Scientist: This site mixes charged side chains with exposed hydrophobic ones on a mostly helical surface, so a binder has to cover the greasy parts without stranding the charges. The target is a DUF2489 domain-containing protein from Burkholderiaceae, and the binder is a nanobody.

The target sequence is: MKIPEGIRNEALWRKRCRKIHARAKDLLEGRLGIVETARAIRLLAIWTRVESEPEFQLFGAIDRETRYLPVGAVRAYWMPEALAREDVFIGAAENLWRDRAIAAAETLVERYEWALKRMVTNG

The starting nanobody is: QLQLVESGGGLVQAGGSMRLSCAASRNVIYLEMGWHRQAPGKQRELVAKILGGIINYADSVKGRFTISRDNTKNTVYLQMNSLKVEDTAVYYCAAYRHSEGEYYWGQGTQVTVSS

The two are predicted to dock like this:
Amino acid sequence: MKIPEGIRNEALWRKRCRKIHARAKDLLEGRLGIVETARAIRLLAIWTRVESEPEFQLFGAIDRETRYLPVGAVRAYWMPEALAREDVFIGAAENLWRDRAIAAAETLVERYEWALKRMVTNG
Amino acid sequence: QLQLVESGGGLVQAGGSMRLSCAASRNVIYLEMGWHRQAPGKQRELVAKILGGIINYADSVKGRFTISRDNTKNTVYLQMNSLKVEDTAVYYCAAYRHSEGEYYWGQGTQVTVSS
Repeated sequence: MKIPEGIRNEALWRKRCRKIHARAKDLLEGRLGIVETARAIRLLAIWTRVESEPEFQLFGAIDRETRYLPVGAVRAYWMPEALAREDVFIGAAENLWRDRAIAAAETLVERYEWALKRMVTNG
Repeated sequence: QLQLVESGGGLVQAGGSMRLSCAASRNVIYLEMGWHRQAPGKQRELVAKILGGIINYADSVKGRFTISRDNTKNTVYLQMNSLKVEDTAVYYCAAYRHSEGEYYWGQGTQVTVSS
């Protein structure tokens, strides 16, 4: 995989590619939910200039439909009763997108495995 | 060339227990793993599947069977308790790759439950 046009910091780009792999792996291994994974991968896709690729389009669609749901660290600022209601919607979204999100994550783990290997870099 | 090898089948009395094992020839941590069974004259049916922390069971085995995996050994297990004659079948280990819509199957292991 070649560094995209307009990206000047190769070490940071490589680190972000490793994060794409890590987030996809976290989803598949059950450490991270689909909504939270989609949100993280959408940001990484923007930073690495890959948001037009099919798998990143899928996670982008998930994030856009679920952007107001309280996942991750923001949950600490929510009242428990409100979280209980929102968790119904989070669960519904996770169920709706499950198979497509798993398929995309499988593809991304394979596509980004190179980012774990030692390469000639400034690192 | 993923290969799956089942073991642990055999003859067991109704009400008894049995544990099946499925050894994978390579890392399967990212695949949906499962057990399917085929009784004589019937179609192969899903028994249980696992991916990450998400487990699904067929209604006929809920509460009696438990699927688990040991990712350090590339092995998937099916603990079968309170066995019934109706559980008699060839049990197949399966790995499913969602991105390709593709199953990988083991050769199967016979489970026979006698009354």

Colleague: Numbering runs sequentially along each chain, with no antibody scheme. At the start, CDR1 and CDR2 lie around target Leu28, Glu29, Arg98 and Ile102, while CDR3 follows the target helix from Asp99 to Glu106. All structures and outcomes here are computed, not measured in an assay.

Scientist: In the first trial, does the binder attach better after I29F/Y30F?

Colleague: No, it is predicted to attach less well. Binder Ile29 rests on target Glu29, and Tyr30 on target Lys25, Leu28, Glu29 and Val109. The variant has no reliable placement, so the added bulk and the missing hydroxyl are both suspects.

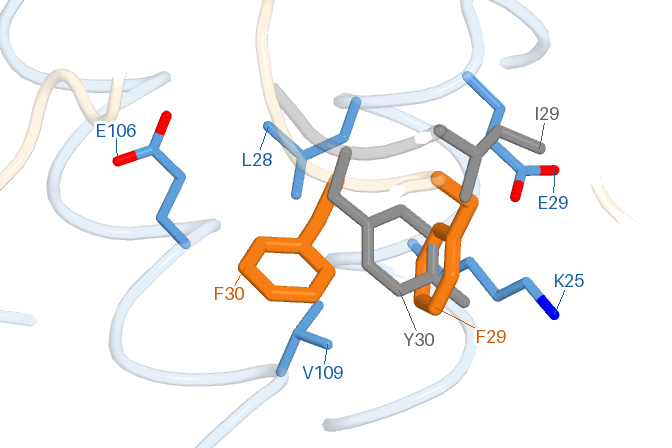
I29F/Y30F near target Lys25, Leu28, Glu29 and Val109, with old side chains gray, new ones orange and target residues blue. Here and below, any dashes link polar atoms that lie close in one sampled model; the text follows the consensus of the predictions, so the two can differ.

Scientist: Is binding impaired by L51F/H98W?

Colleague: Yes, impaired in the prediction. Binder Leu51 and His98 both touch target Ile102, and His98 also meets target Asp99, Ala103 and Glu106. Larger rings may crowd this patch, but their positions are uncertain.

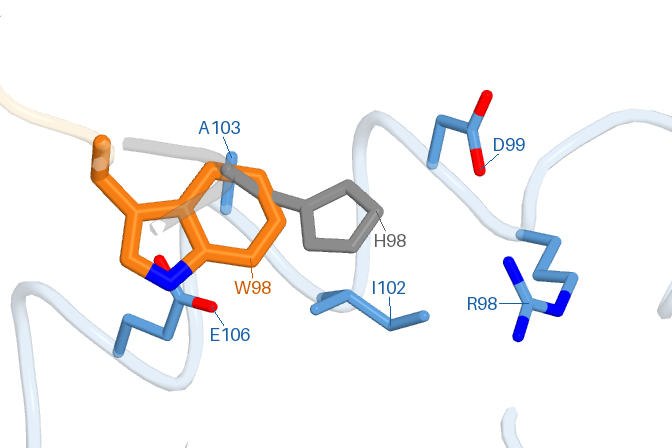
H98W overlaid on the earlier pose, beside target Asp99, Ile102 and Glu106.

Scientist: Does E32Y/G52N improve binding, or is it a liability?

Colleague: It's a large predicted liability, with no dependable pose. Tyrosine cannot keep binder Glu32's salt bridge to target Arg98, and asparagine may disturb Gly52's backbone hydrogen bond to target Leu28.

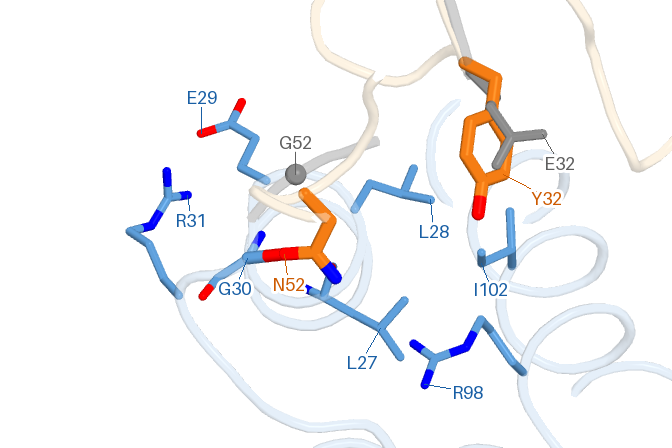
E32Y/G52N with target Leu28, Glu29 and Arg98.

Scientist: By your best estimate, does I29L/S99K strengthen, weaken or preserve binding?

Colleague: Weakens, by this estimate. Binder Ser99 sits against target Ala103 and hydrogen-bonds to Glu106 through both backbone and side chain. Lysine may be too long to replace that hydroxyl, though the new contacts are unclear and Ile29 changes too.

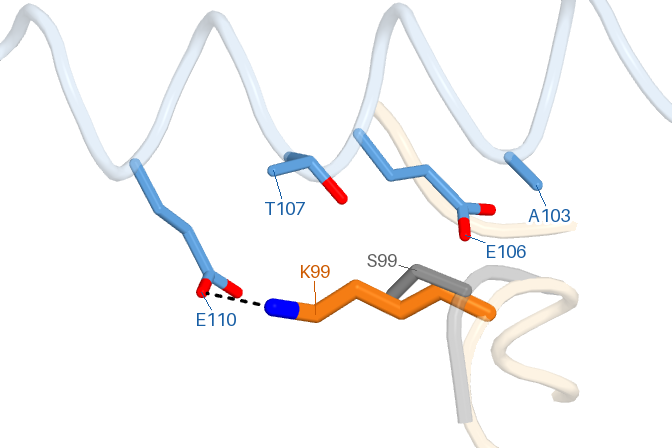
S99K with target Ala103, Glu106 and Glu110.

Scientist: Does the binder attach better after G53N/R97K?

Colleague: Yes, it is predicted to attach better, and this becomes the working design. Binder Arg97 only grazes target Glu106 and Glu110, whereas Lys97 forms a salt bridge with Glu110. Position 53 brushes target Glu29 and Gly30 either way, so the bridge is the likelier cause, though it isn't isolated.

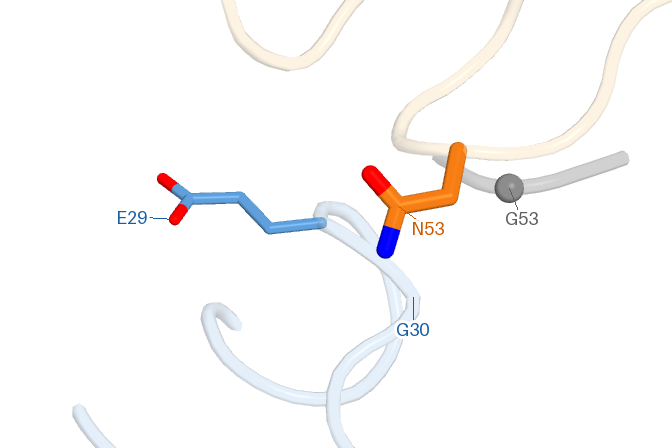
G53N beside target Glu29 and Gly30.

Scientist: Is binding impaired by I29T/N53Q?

Colleague: No, predicted binding is about the same. Binder Thr29 gives up most of isoleucine's contact with target Glu29, while Gln53 gains a backbone hydrogen bond to that residue. The effects may cancel, and neither mutation is kept.

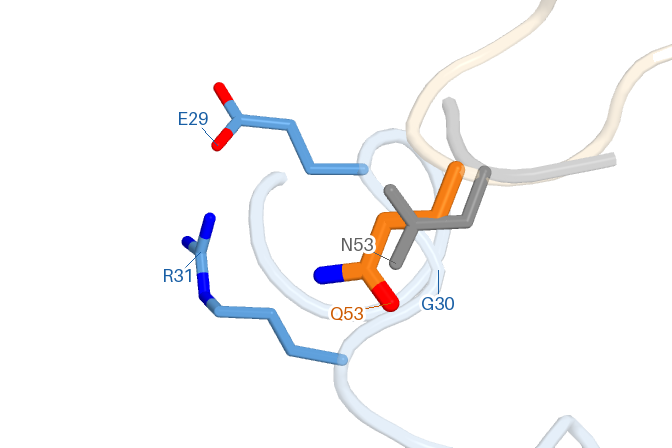
N53Q beside target Glu29, Gly30 and Arg31.

Scientist: Is H98N/S99R an improvement or a liability?

Colleague: A liability, as modelled. In the working design, His98 and Ser99 both hydrogen-bond to target Glu106 and lie against Ala103. Shrinking one and lengthening the other may spoil that fit, but no trustworthy pose shows how.

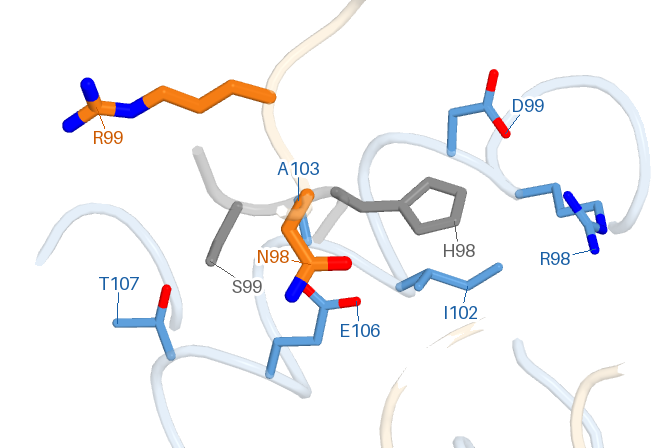
H98N/S99R overlaid on the earlier pose, near target Ile102, Ala103 and Glu106.

Scientist: Would you estimate that I29E/H98Y strengthens, weakens or preserves binding?

Colleague: Weakens it greatly, by this estimate. A carboxylate at binder position 29 could repel target Glu29, where isoleucine rests. Tyrosine also alters the ring beside target Glu106. Without a settled pose, neither mutation can be singled out.

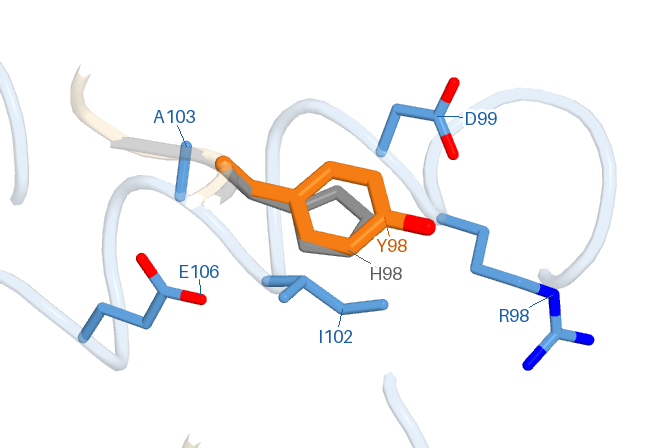
H98Y with target Arg98, Asp99, Ile102 and Glu106.

Scientist: After I29R/L51R, does the binder attach better?

Colleague: Yes, better in the prediction, and both mutations are kept. Binder Arg29 forms a salt bridge with target Glu29. Arg51 retains leucine's contact with target Ile102, adds Leu28, and hydrogen-bonds to the backbone of Leu27 and Leu28. Arginine plausibly suits this spot because its stem can cover hydrophobic surface while its tip reaches carbonyls. Binder Ile54 also settles against target Gly30. These gains apparently outweigh having Arg29 near target Lys25 and Arg51 near target Arg98.

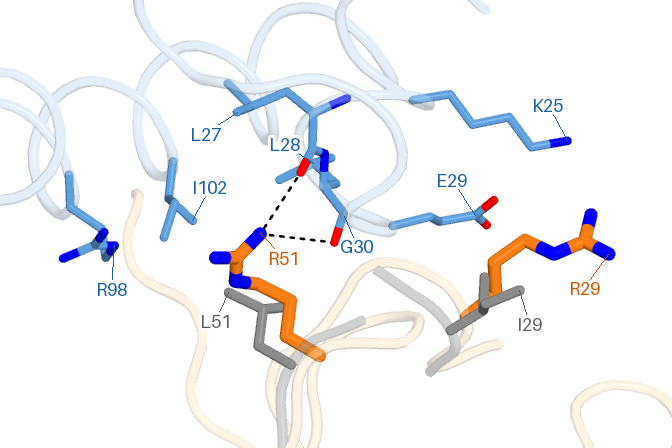
I29R/L51R with target Lys25, Leu27, Leu28, Glu29, Arg98 and Ile102.

Scientist: Is binding impaired by N53R/H98Y?

Colleague: Not at all; predicted binding is enhanced, and the working design takes both. Binder Arg53 keeps asparagine's backbone bond to target Glu29 and its contact with Gly30. Tyr98 covers target Asp99, Ile102, Ala103 and Glu106 as histidine does, but loses the side-chain hydrogen bond to Glu106. These contacts don't explain the gain. Still, tyrosine being acceptable here suggests that I29E, or the different background, lies behind the earlier loss.

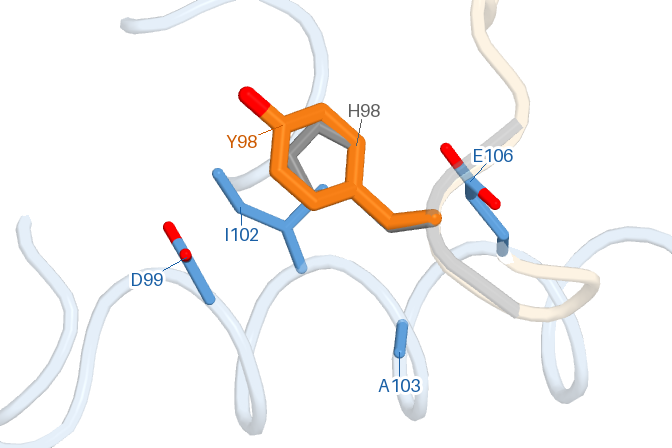
H98Y with target Asp99, Ile102, Ala103 and Glu106.

Scientist: Does Y30W/Y98R improve binding, or is it a liability?

Colleague: It's a severe predicted liability. Binder Trp30 keeps target Lys25, Leu28 and Val109 but loses Glu29. Binder Arg98 gains a salt bridge to target Asp99 and stops packing against Glu106, which Ser99 now leans on. A new salt bridge evidently doesn't guarantee a better interface.

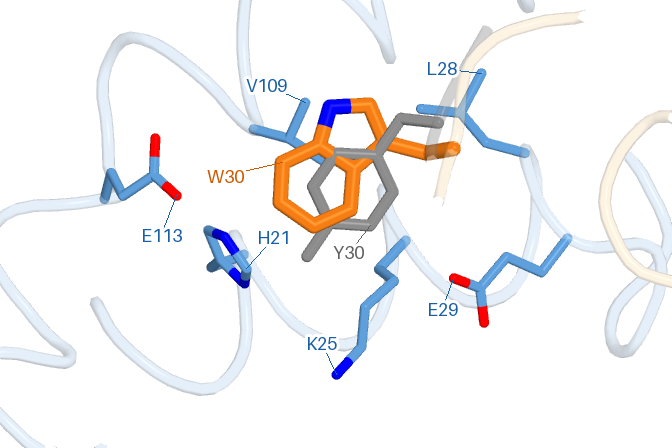
Y30W with target Lys25, Leu28, Glu29 and Val109.

Scientist: What is your estimate for Y30E/S99Y: stronger, weaker or preserved binding?

Colleague: Much weaker, by this estimate, and the binder can't be placed reliably. Glutamate would put charge where Tyr30 covers target Leu28 and Val109, while tyrosine may overfill Ser99's place beside target Ala103.

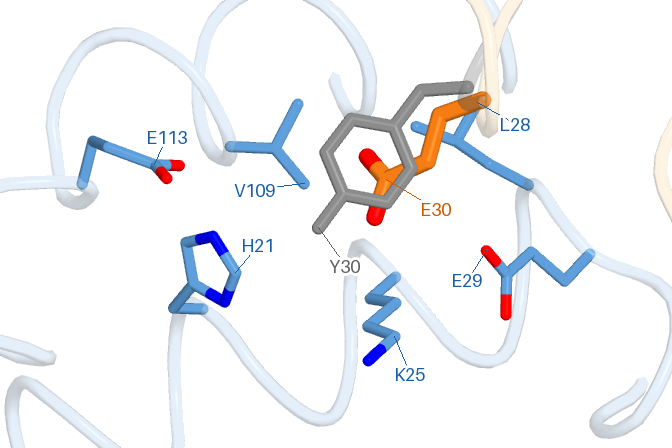
Y30E overlaid on the earlier pose, near target Leu28, Glu29 and Val109.

Scientist: Does the binder attach better with R51L/G101R?

Colleague: No, it is predicted to attach far less well, in no clear arrangement. Restoring leucine removes the group through which binder Arg51 bonds to the backbone of target Leu27 and Leu28. Binder Gly101 has no stable target contact, but replacing it could reshape CDR3.

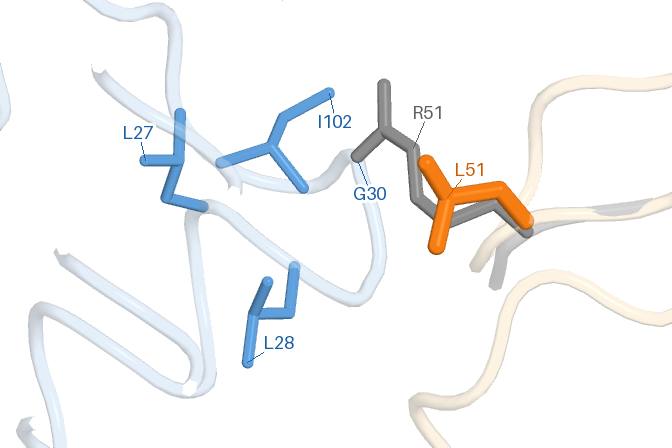
R51L overlaid on the earlier pose, near target Leu27, Leu28 and Ile102.

Scientist: Does R51W/Y98V impair binding?

Colleague: Yes, severely in the prediction. Tryptophan probably cannot reproduce binder Arg51's bonds to the target backbone, and valine offers less surface than Tyr98 spreads over the target helix. That is inference, since the pose is unresolved.

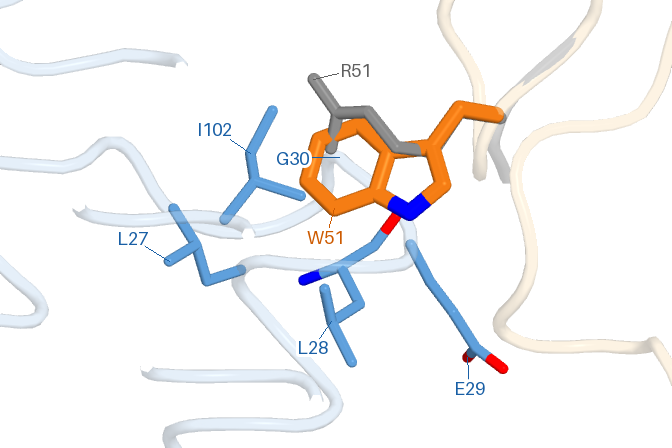
R51W overlaid on the earlier pose, near target Leu27, Leu28 and Ile102.

Scientist: Is G52L/S99T an improvement or a liability?

Colleague: A large liability, as computed, without a convincing pose. Binder Gly52 now only skims target Leu28 and Glu29, but may provide room or flexibility that leucine denies. Threonine keeps Ser99's hydroxyl yet adds a methyl near target Ala103 and Glu106. Either could be responsible.

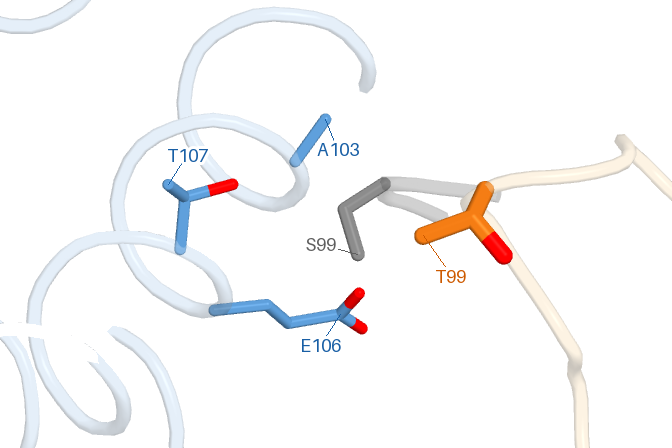
S99T overlaid on the earlier pose, near target Ala103, Glu106 and Thr107.

Scientist: Do you expect R29S/S99R to strengthen, weaken or preserve binding?

Colleague: Weaken it greatly, by this estimate. Binder Ser29 loses the salt bridge to target Glu29, and neighbouring Tyr30 loses its packing against target Lys25 and Glu29. Binder Arg99 reaches target Thr107 and pairs with Glu110, but gives up Ala103 and the side-chain bond to Glu106. The new contacts seem a poor trade.

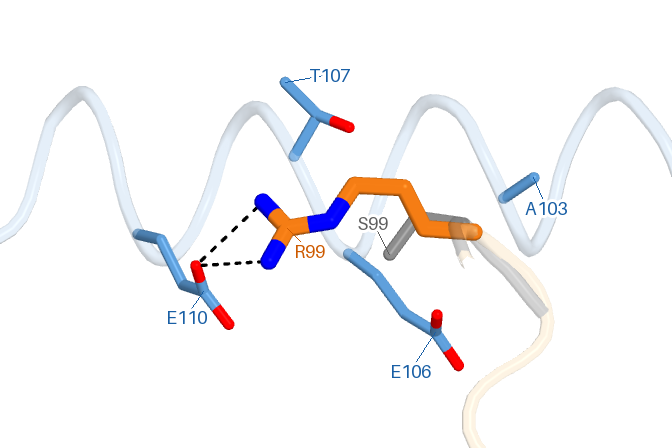
S99R with target Ala103, Glu106, Thr107 and Glu110.

Scientist: After R29F/L31D, does the binder attach better?

Colleague: No, far less well in the prediction, which leaves its placement uncertain. Phenylalanine cannot replace binder Arg29's charge pairing with target Glu29. Binder Leu31 lightly touches target Glu106, so aspartate there may be repelled.

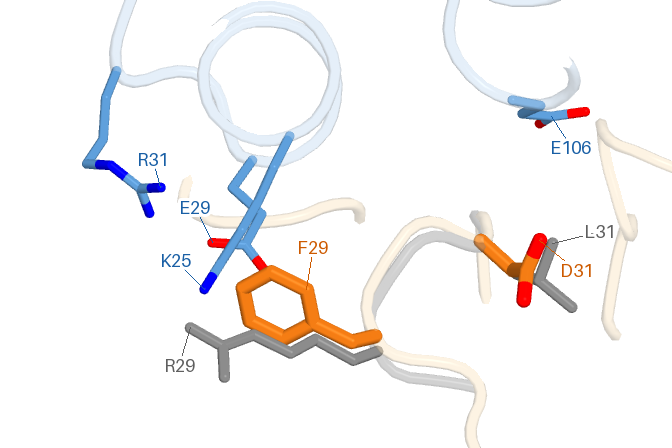
R29F/L31D overlaid on the earlier pose, near target Lys25, Glu29 and Glu106.

Scientist: Is binding impaired by G52K/R53H?

Colleague: Yes, heavily impaired as modelled. Binder Arg53 lies against target Gly30, with its backbone bonded to that of Glu29. A long side chain replacing adjacent Gly52 might disrupt this close approach, as might the histidine, but no firm pose emerges.

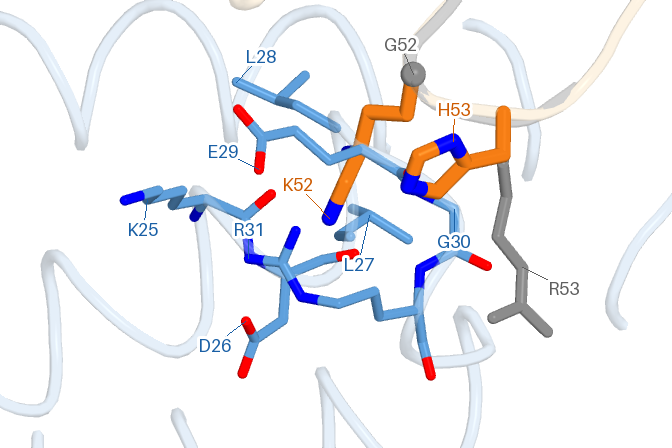
G52K/R53H overlaid on the earlier pose, near target Leu28, Glu29 and Gly30.

Scientist: Does Y30N/R53G improve binding, or is it a liability?

Colleague: It's a major predicted liability. Asparagine lacks the ring that binder Tyr30 lays over target Leu28 and Val109, and glycine may loosen CDR2 beside target Gly30. The variant's own contacts can't be assigned with confidence.

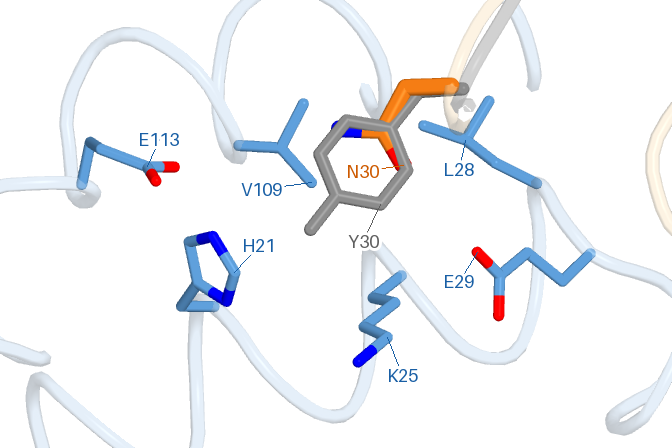
Y30N overlaid on the earlier pose, near target Lys25, Leu28 and Val109.

Scientist: Which design is best overall?

Colleague: The one carrying I29R/L51R/G53R/R97K/H98Y. It is predicted to bind far better than the start, with moderate confidence in its interface.

Its sequence is: QLQLVESGGGLVQAGGSMRLSCAASRNVRYLEMGWHRQAPGKQRELVAKIRGRIINYADSVKGRFTISRDNTKNTVYLQMNSLKVEDTAVYYCAAYKYSEGEYYWGQGTQVTVSS

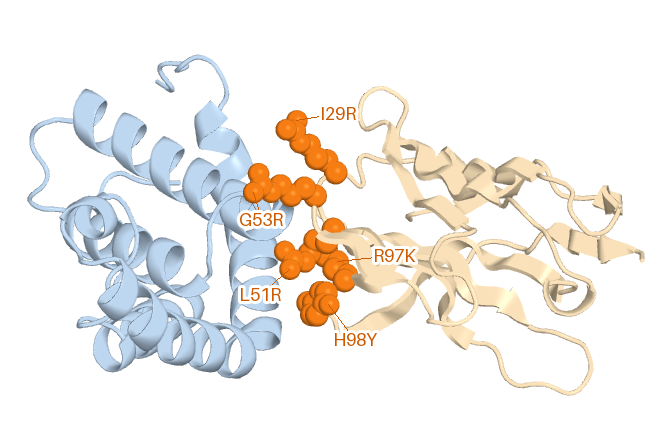
The final complex, with the target pale blue, the binder pale orange and side chains that differ from the start as orange spheres.

Scientist: So what does this target want from a binder?

Colleague: The predictions favor well-placed positive charges: binder Arg29 against target Glu29, and Lys97 against target Glu110. They favor arginine at binder position 51, spanning target Leu28 and Ile102 while donating hydrogen bonds to the backbone. Beside it, Arg53 and Ile54 lie against target Gly30. Binder Tyr30 covers target Leu28 and Val109, Tyr98 covers the helix around target Ile102, and small, polar Ser99 bonds to target Glu106.

They disfavor replacing binder Tyr30, Gly52 or Ser99, since every trial that does so loses ground, and they disfavor acids at binder positions 29 to 31, near the target's glutamates. Because the mutations come in pairs, these preferences are inferences. Overall, the predictions favor adding charge pairs where the existing packing and hydrogen bonds survive.